Student: The target is bacterial acetyl-coenzyme A synthetase, and the binder is a 90-residue minibinder.

Target sequence: MGRVDDVINVSGHRMGTAELESILVAHPKVAESAVVGYPHNIKGEGIYAYITVKDGVEVTEGLRRELIEHVRKEIGPIASPDVVHFANALPKTRSGKIMRRILRKIAAGEIDQLGDTTTLADPGVVRSLVVKYTEILKTAK

Starting binder: SEEAKRRRARFMAEMIENIDILIKILEDMLKSGKFTRREERTIRRIIRDLKALKREVKAALARGEKDISPIMSKFDAALKLTIRLPKLLQ

Modelled complex:
């Protein structure tokens, strides 16, 4: 059974996260993607794209720009991800479903609201995601 | 089990990497000169605590420690303090 598509409201435009994820995953270097909305000072909501790369692929600024341009070409400039967050792994349920609630809270900076992460099956994945988010937040890159 | 042991070892290795990343962020903040004396004292304390935690994680990995909760709690405390510091601006 398929999931209901989440929607991001970017400057009054509705963007389907499943479509964004499909376009990103179609890129030959991308293994997985999860796209969530986050509070954005100008747009209302911004587009936050989590990306894992295939084995052996180097994460570079060039790849980040390539992914942004890929989405821009397929949908248009309003759909360009505002943040591309490269991760080693994404948090998953035992059935292999990506835990988007956790990803959304991280993207929103709601680190205190993640719940009790000490009991997660893979608590290191969540902590690595928060550390990368902190790097993005503090260094403005 | 052998799987559980490998998962804990992988967690410890990832924790060491994450500690190093946080220390680097905090060191760059100190070098910027853009923080108050009070903020710099906080940054230096967090760095000291992270360095001590890194030694603790390495020791736990070496002895095959099964209880990772104290390490997680100390790391989470340091991370929360780091996030609450002002952004490194321009």
């Amino acid at each position: 059974m398929g999931r209901v598509d989440d929607v991001i409201n970017v400057s009054g435009h509705r963007m389907g996260t499943a479509e964004l994820e499909s376009i990103l995953v179609a890129h030959p270097k991308v293994a997985e993607s999860a796209v969530v909305g986050y509070p954005h000072n100008i747009k209302g909501e911004g587009i936050y794209a989590y990306i894992t790369v295939k084995d052996g692929v180097e994460v570079t600024e060039g790849l980040r720009r390539e992914l942004i341009e890929h989405v821009r070409k397929e949908i248009g400039p309003i759909a360009s991800p505002d943040v591309v967050h490269f991760a080693n792994a994404l948090p998953k349920t035992r059935s292999g479903k990506i835990m988007r609630r956790i990803l959304r809270k991280i993207a929103a900076g709601e680190i205190d609201q993640l719940g009790d992460t000490t009991t997660l099956a893979d608590p290191g994945v969540v902590r690595s995601l928060v550390v990368k988010y902190t790097e993005i937040l503090k260094t403005a890159k | 089990s052998e799987e559980a042991k490998r998962r804990r070892a992988r967690f410890m290795a990832e924790m060491i990497e994450n500690i190093d990343i946080l220390i680097k962020i905090l060191e760059d903040m100190l070098k910027s000169g853009k923080f108050t004396r009070r903020e710099e004292r906080t940054i230096r304390r967090i760095i000291r605590d992270l360095k001590a935690l890194k030694r603790e994680v390495k020791a736990a990995l070496a002895r095959g420690e099964k209880d990772i909760s104290p390490i997680m709690s100390k790391f989470d405390a340091a991370l929360k303090l780091t996030i609450r510091l002002p952004k490194l601006l321009q």

Where do they meet?

Tutor: The binder's first and third helices lie against a mostly helical stretch of the target, from Gly124 to Lys138, and a loop around Ile111. Residues we discuss above 100 are the target's; the rest are the binder's. The structures are computed, so every effect on binding is a prediction rather than a measurement.

Student: The binder's Leu22 rests against the target's Val131. Does tyrosine in place of Leu22 improve recognition of the target?

Tutor: No, predicted recognition worsens greatly, and no reliable bound arrangement emerges. The larger ring may not fit beside Val131.

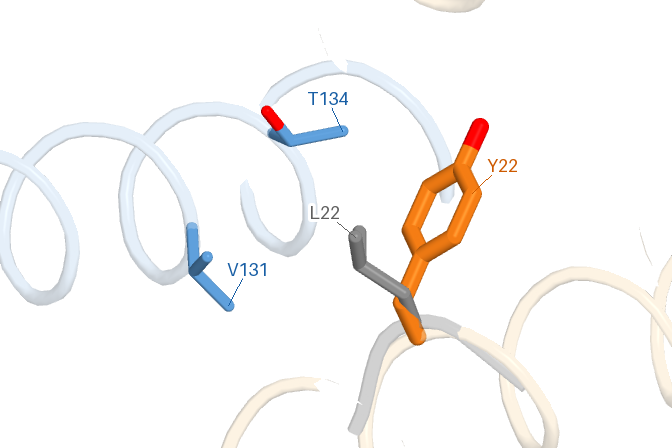
Tyrosine (orange) in place of Leu22 (gray) is overlaid on the earlier pose, with target Val131 and Thr134 in blue. Each close-up shows one of several predicted models, with close polar atoms joined by dashes; some don't hold up in repeat predictions, and the text doesn't count them.

Student: Pro86, in the third helix, only grazes the target's Lys138. Does binding get worse or better with valine in place of Pro86?

Tutor: Better, most likely, and this mutant becomes the baseline. Val86 nestles against Leu137 and Lys138. Elsewhere, Asp28 gains a salt bridge to Lys138 and Lys87 a hydrogen bond to Gly109's backbone, while some contacts disappear, including Lys80's bridge to Asp112. Valine probably supplies useful nonpolar surface, and removing proline may relax the backbone.

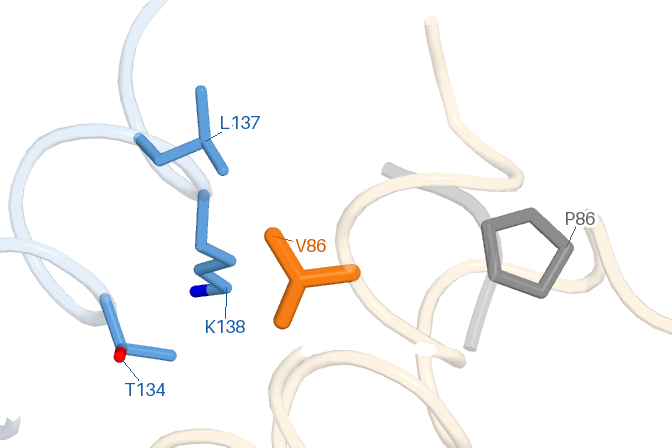
Valine in place of Pro86 appears by target Thr134, Leu137 and Lys138, with the old binder overlaid on the new pose.

Student: Ile83 lies against the target's Ile111 and Thr134. Would you expect alanine in place of Ile83 to destabilise the complex?

Tutor: Yes, the complex is likely destabilised. Alanine hardly reaches Thr134 and loses Ile111, suggesting that isoleucine's bulk fills the space between the target's loop and helix.

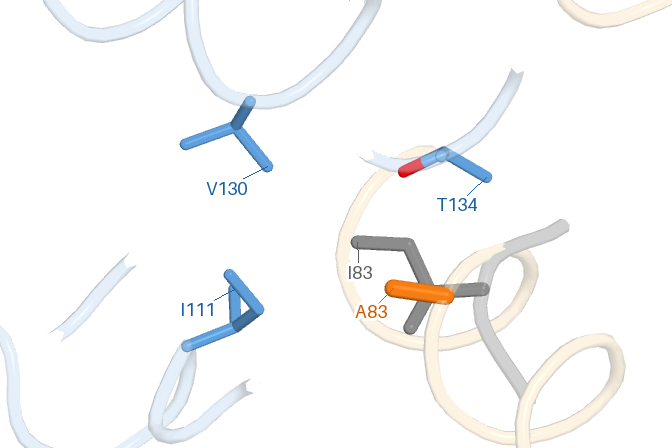
Alanine in place of Ile83 is shown with target Ile111, Val130 and Thr134.

Student: Asp28 pairs with the target's Lys138, and Met72 leans on Arg127. Do tryptophan in place of Asp28 and glutamate in place of Met72 improve recognition?

Tutor: No, recognition is predicted to worsen. Trp28 touches Lys138 but cannot form its salt bridge, while Glu72 makes one with Arg127. The new pairing may not repay the lost bridge and methionine packing, though neither substitution is isolated.

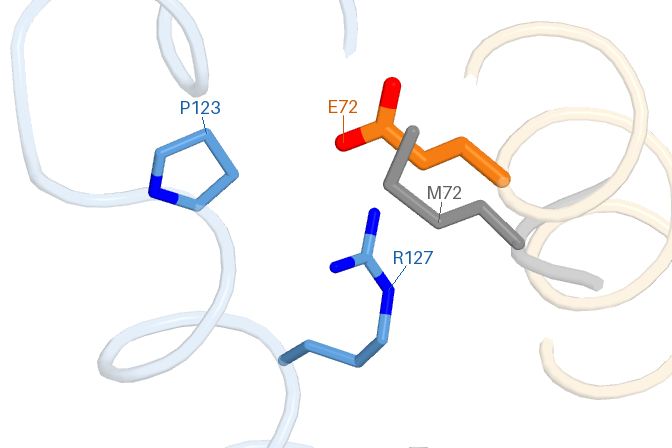
Glutamate in place of Met72 is shown with target Pro123 and Arg127.

Student: Asn18, in the first helix, hydrogen-bonds to the target's Ser128 and touches Val131. Is binding worse or better with histidine in place of Asn18, plus alanine in place of Ile83, which contacts Ile111 and Thr134?

Tutor: Much worse, most likely. His18 meets Ser128 and Val131 without the hydrogen bond, and Ala83 only skims the target. The predicted loss exceeds that from alanine alone, so histidine probably adds a cost.

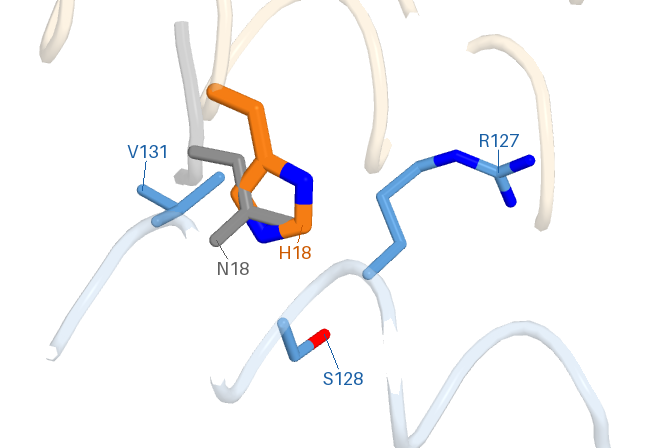
Histidine in place of Asn18 is shown with target Arg127, Ser128 and Val131.

Student: In the baseline, Leu22 just brushes the target's Val131, while Leu79 covers Val130 and Val131. Would isoleucine in place of Leu22 and phenylalanine in place of Leu79 destabilise the complex?

Tutor: Yes, severe destabilisation is predicted, with no dependable placement of the binder. Both remain hydrophobic, so shape may matter near these valines, but either substitution could be responsible.

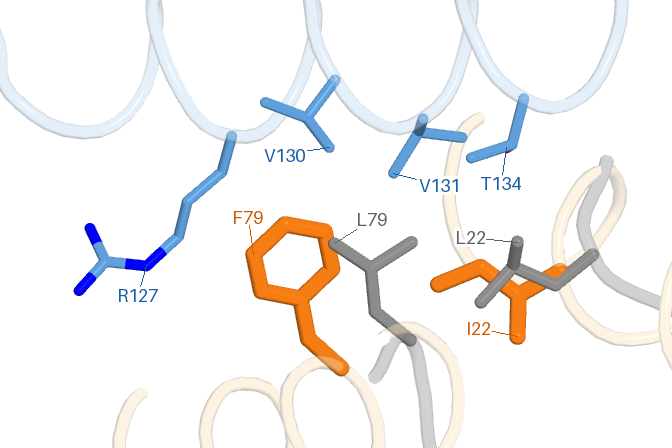
Phenylalanine in place of Leu79 and isoleucine in place of Leu22 appear with target Arg127, Val130, Val131 and Thr134.

Student: Asp76 forms a salt bridge with the target's Arg127. Does asparagine in place of Asp76 improve recognition, combined with alanine in place of Ile83 by Ile111 and Thr134?

Tutor: No, predicted recognition falls sharply, and the bound geometry is uncertain. This is worse than alanine alone, plausibly because neutral asparagine gives up the charge pairing.

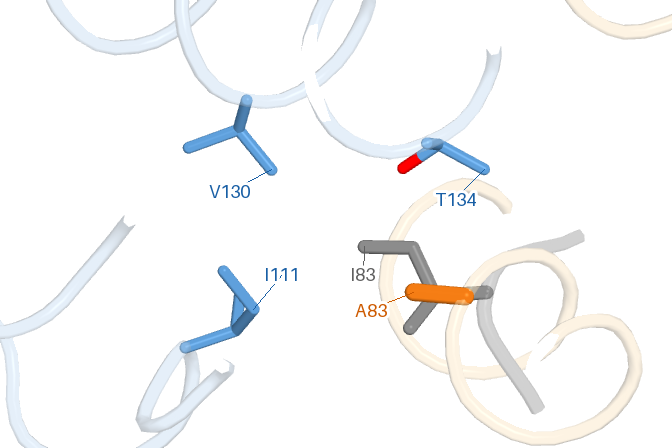
Alanine in place of Ile83 appears beside target Ile111, Val130 and Thr134.

Student: Phe75 presses on the target's Arg127 and Val131, and Val86 on Leu137 and Lys138. Is binding worse or better with tyrosine in place of Phe75 and threonine in place of Val86?

Tutor: Far worse, by prediction. Tyr75 keeps Arg127 but loses Val131; Thr86 keeps its neighbours and adds Thr134. Each brings a hydroxyl into nonpolar packing, where shedding water may be costly, though their effects cannot be separated.

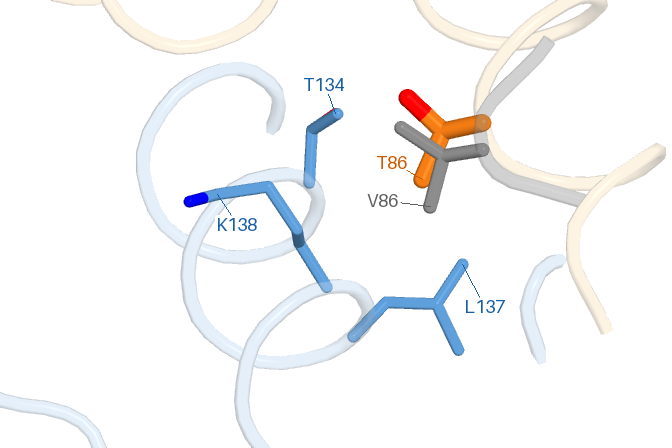
Threonine in place of Val86 is shown with target Thr134, Leu137 and Lys138.

Student: Lys31, in the first helix, has no lasting contact with the target. Would alanine in place of Lys31, with alanine in place of Ile83 at the Ile111 and Thr134 patch, destabilise the complex?

Tutor: Yes, it is likely destabilised. Ala31 stays clear of the target, and Ala83 scarcely reaches Thr134. The result resembles Ala83 alone, so that substitution probably explains it.

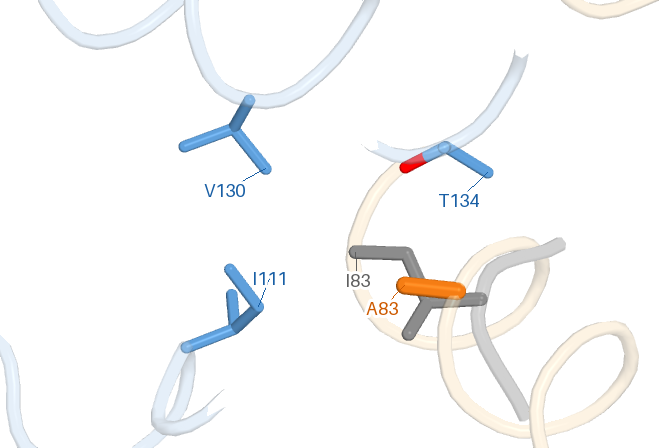
Alanine in place of Ile83 is drawn with target Ile111, Val130 and Thr134.

Student: Ala78, in the third helix, also lacks a steady partner on the target. Does leucine in place of Ala78 improve recognition?

Tutor: No; predicted recognition is essentially unaffected, and the baseline stays. Leu78 finds no partner either, so its bulk apparently adds nothing.

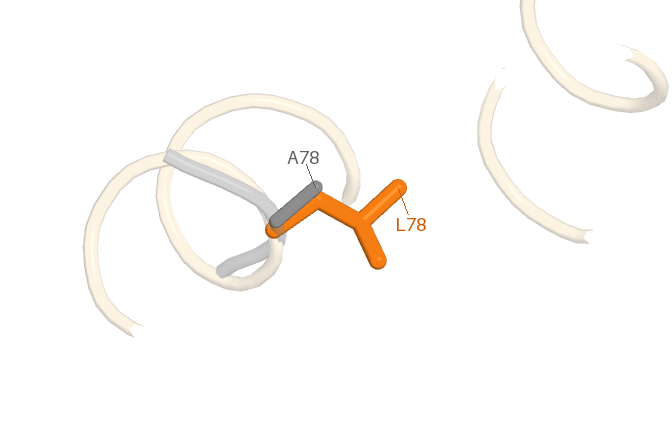
Leucine in place of Ala78 has no target residue close enough to draw.

Student: Phe75 sits on the target's Arg127 and Val131, while Leu89, near the binder's end, grazes Lys138. Is binding worse or better with glutamate in place of Phe75 and proline in place of Leu89?

Tutor: Worse, most likely. Glu75 forms a salt bridge with Arg127 but loses Val131, and Pro89 only brushes Lys141. Charge pairing may be a poor exchange for the ring's packing, although proline could also disturb the helix end.

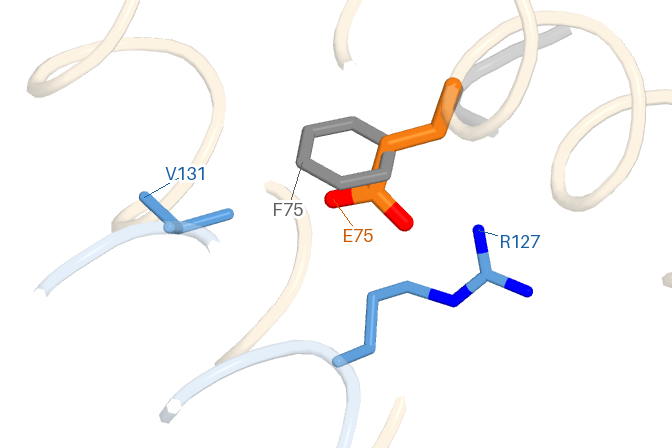
Glutamate in place of Phe75 is shown with target Arg127 and Val131.

Student: Would you expect arginine in place of Val86, which rests on the target's Leu137 and Lys138, to destabilise the complex?

Tutor: Yes, the expected loss is large. Arg86 retains those contacts and hydrogen-bonds to the backbone of Thr134 and Leu137, while Ile25 loses Lys138. The contacts alone hardly explain such a drop; a long, positive side chain beside Lys138 may be unfavourable.

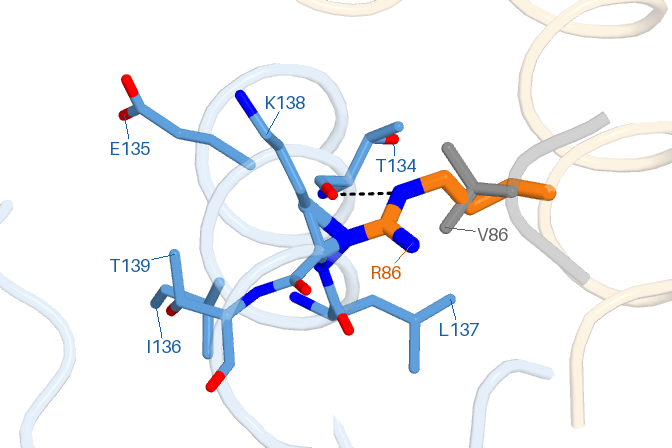
Arginine in place of Val86 is shown with the target stretch from Thr134 to Thr139.

Student: Ile83 contacts the target's Ile111 and Thr134, and Val86 its Leu137 and Lys138. Do alanine in place of Ile83 and isoleucine in place of Val86 improve recognition?

Tutor: No, modelled recognition is far poorer, with no trustworthy docking arrangement. Since Ala83 alone costs less, isoleucine may be too bulky at 86, at least in this combination.

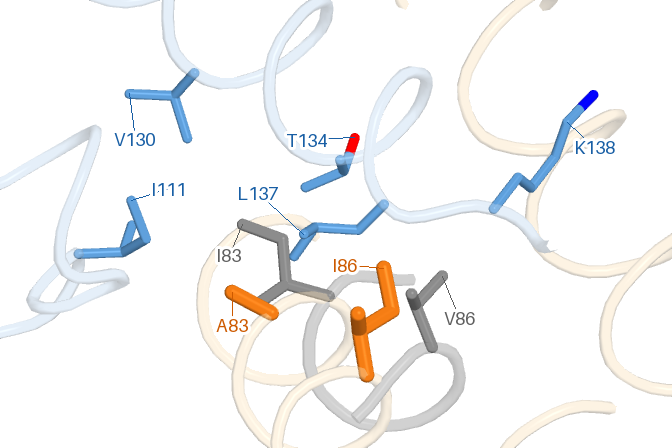
Isoleucine in place of Val86 and alanine in place of Ile83 appear with target Ile111, Val130, Thr134, Leu137 and Lys138.

Student: Asn18 hydrogen-bonds to the target's Ser128 and touches Val131; Glu56, in the second helix, makes no regular target contact. Is binding worse or better with leucine in place of Asn18 and lysine in place of Glu56?

Tutor: Better, most likely, and both substitutions join the baseline. Leu18 gives up the hydrogen bond but spreads across Arg127, Ser128 and Val131, and Glu14 now meets Gly124. Lys56 stays off the interface. Leucine's packing is a plausible cause, but the charge reversal could contribute.

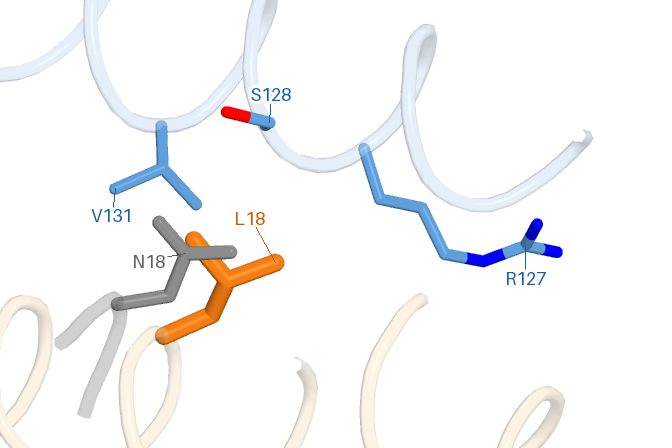
Leucine in place of Asn18 is shown with target Arg127, Ser128 and Val131.

Student: With Leu18 on that patch and Ile83 still on the target's Ile111 and Thr134, would histidine in place of Leu18 and alanine in place of Ile83 destabilise the complex?

Tutor: Yes, it is likely destabilised greatly. His18 keeps Ser128 and Val131 but loses Arg127, Ala83 makes only glancing contacts, and Glu14 leaves Gly124. Packing probably suffers on both helices.

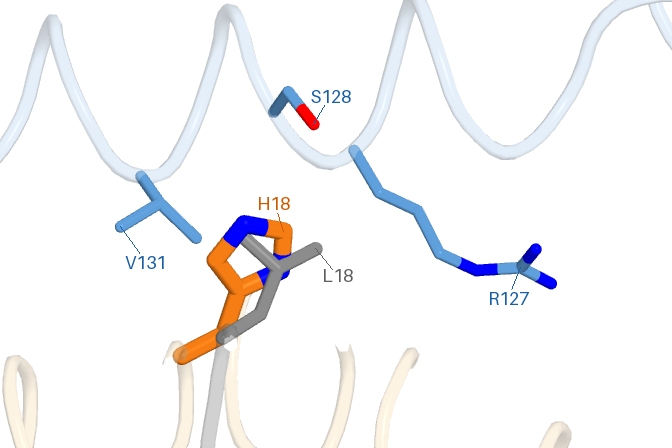
Histidine in place of Leu18 is shown with target Arg127, Ser128 and Val131.

Student: Ala78 still has no steady target contact. Does leucine in place of Ala78 improve recognition on this baseline?

Tutor: No, here predicted recognition worsens. Leu78 remains off the interface, and Glu14 loses Gly124. An indirect shift is possible, but the contacts do not clearly explain why a previously neutral substitution now hurts.

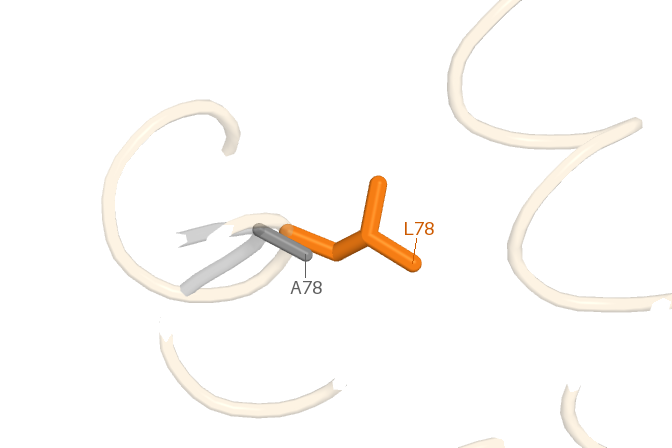
Leucine in place of Ala78 appears without target residues, as none is near enough.

Student: Which design is best overall?

Tutor: The one with valine in place of Pro86, leucine in place of Asn18 and lysine in place of Glu56. Its predicted binding is far better than the starting binder's, and its interface is modelled with confidence.

Its sequence is: SEEAKRRRARFMAEMIELIDILIKILEDMLKSGKFTRREERTIRRIIRDLKALKRKVKAALARGEKDISPIMSKFDAALKLTIRLVKLLQ

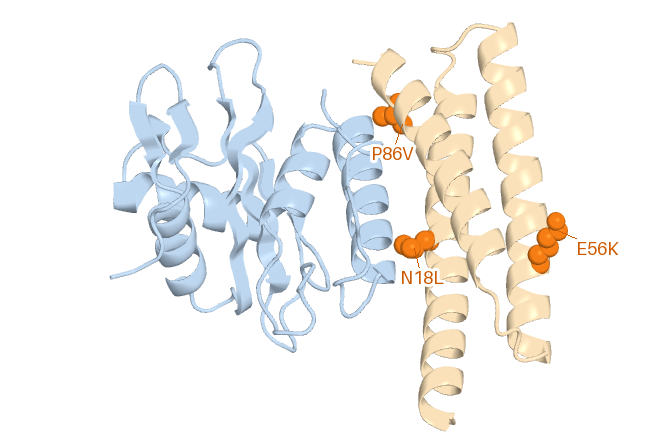
The whole final complex shows the target in pale blue, the binder in pale orange and the substituted side chains as orange spheres.

Student: What does this target want from a binder?

Tutor: The predictions favour well-fitted nonpolar side chains along the target's helix. The binder's Leu18, Ile21, Phe75 and Leu79 gather around Val131, Ile83 spans Ile111 and Thr134, and compact Val86 meets Leu137 and Lys138. The target's Arg127 and Lys138 each get both packing and an acidic partner: Met72 and Asp76 for the former, Ile25 and Asp28 for the latter.

They disfavour tyrosine at binder position 22, alanine at 83 and arginine or proline at 86, and leucine at 78 offers no gain. With less certainty, because the substitutions come in pairs, they also argue against histidine at 18, polar replacements for Phe75, threonine or isoleucine at 86, reshaping Leu22 and Leu79 together, and removing Asp28 or Asp76. An added salt bridge or hydrogen bond is no guarantee of better predicted binding.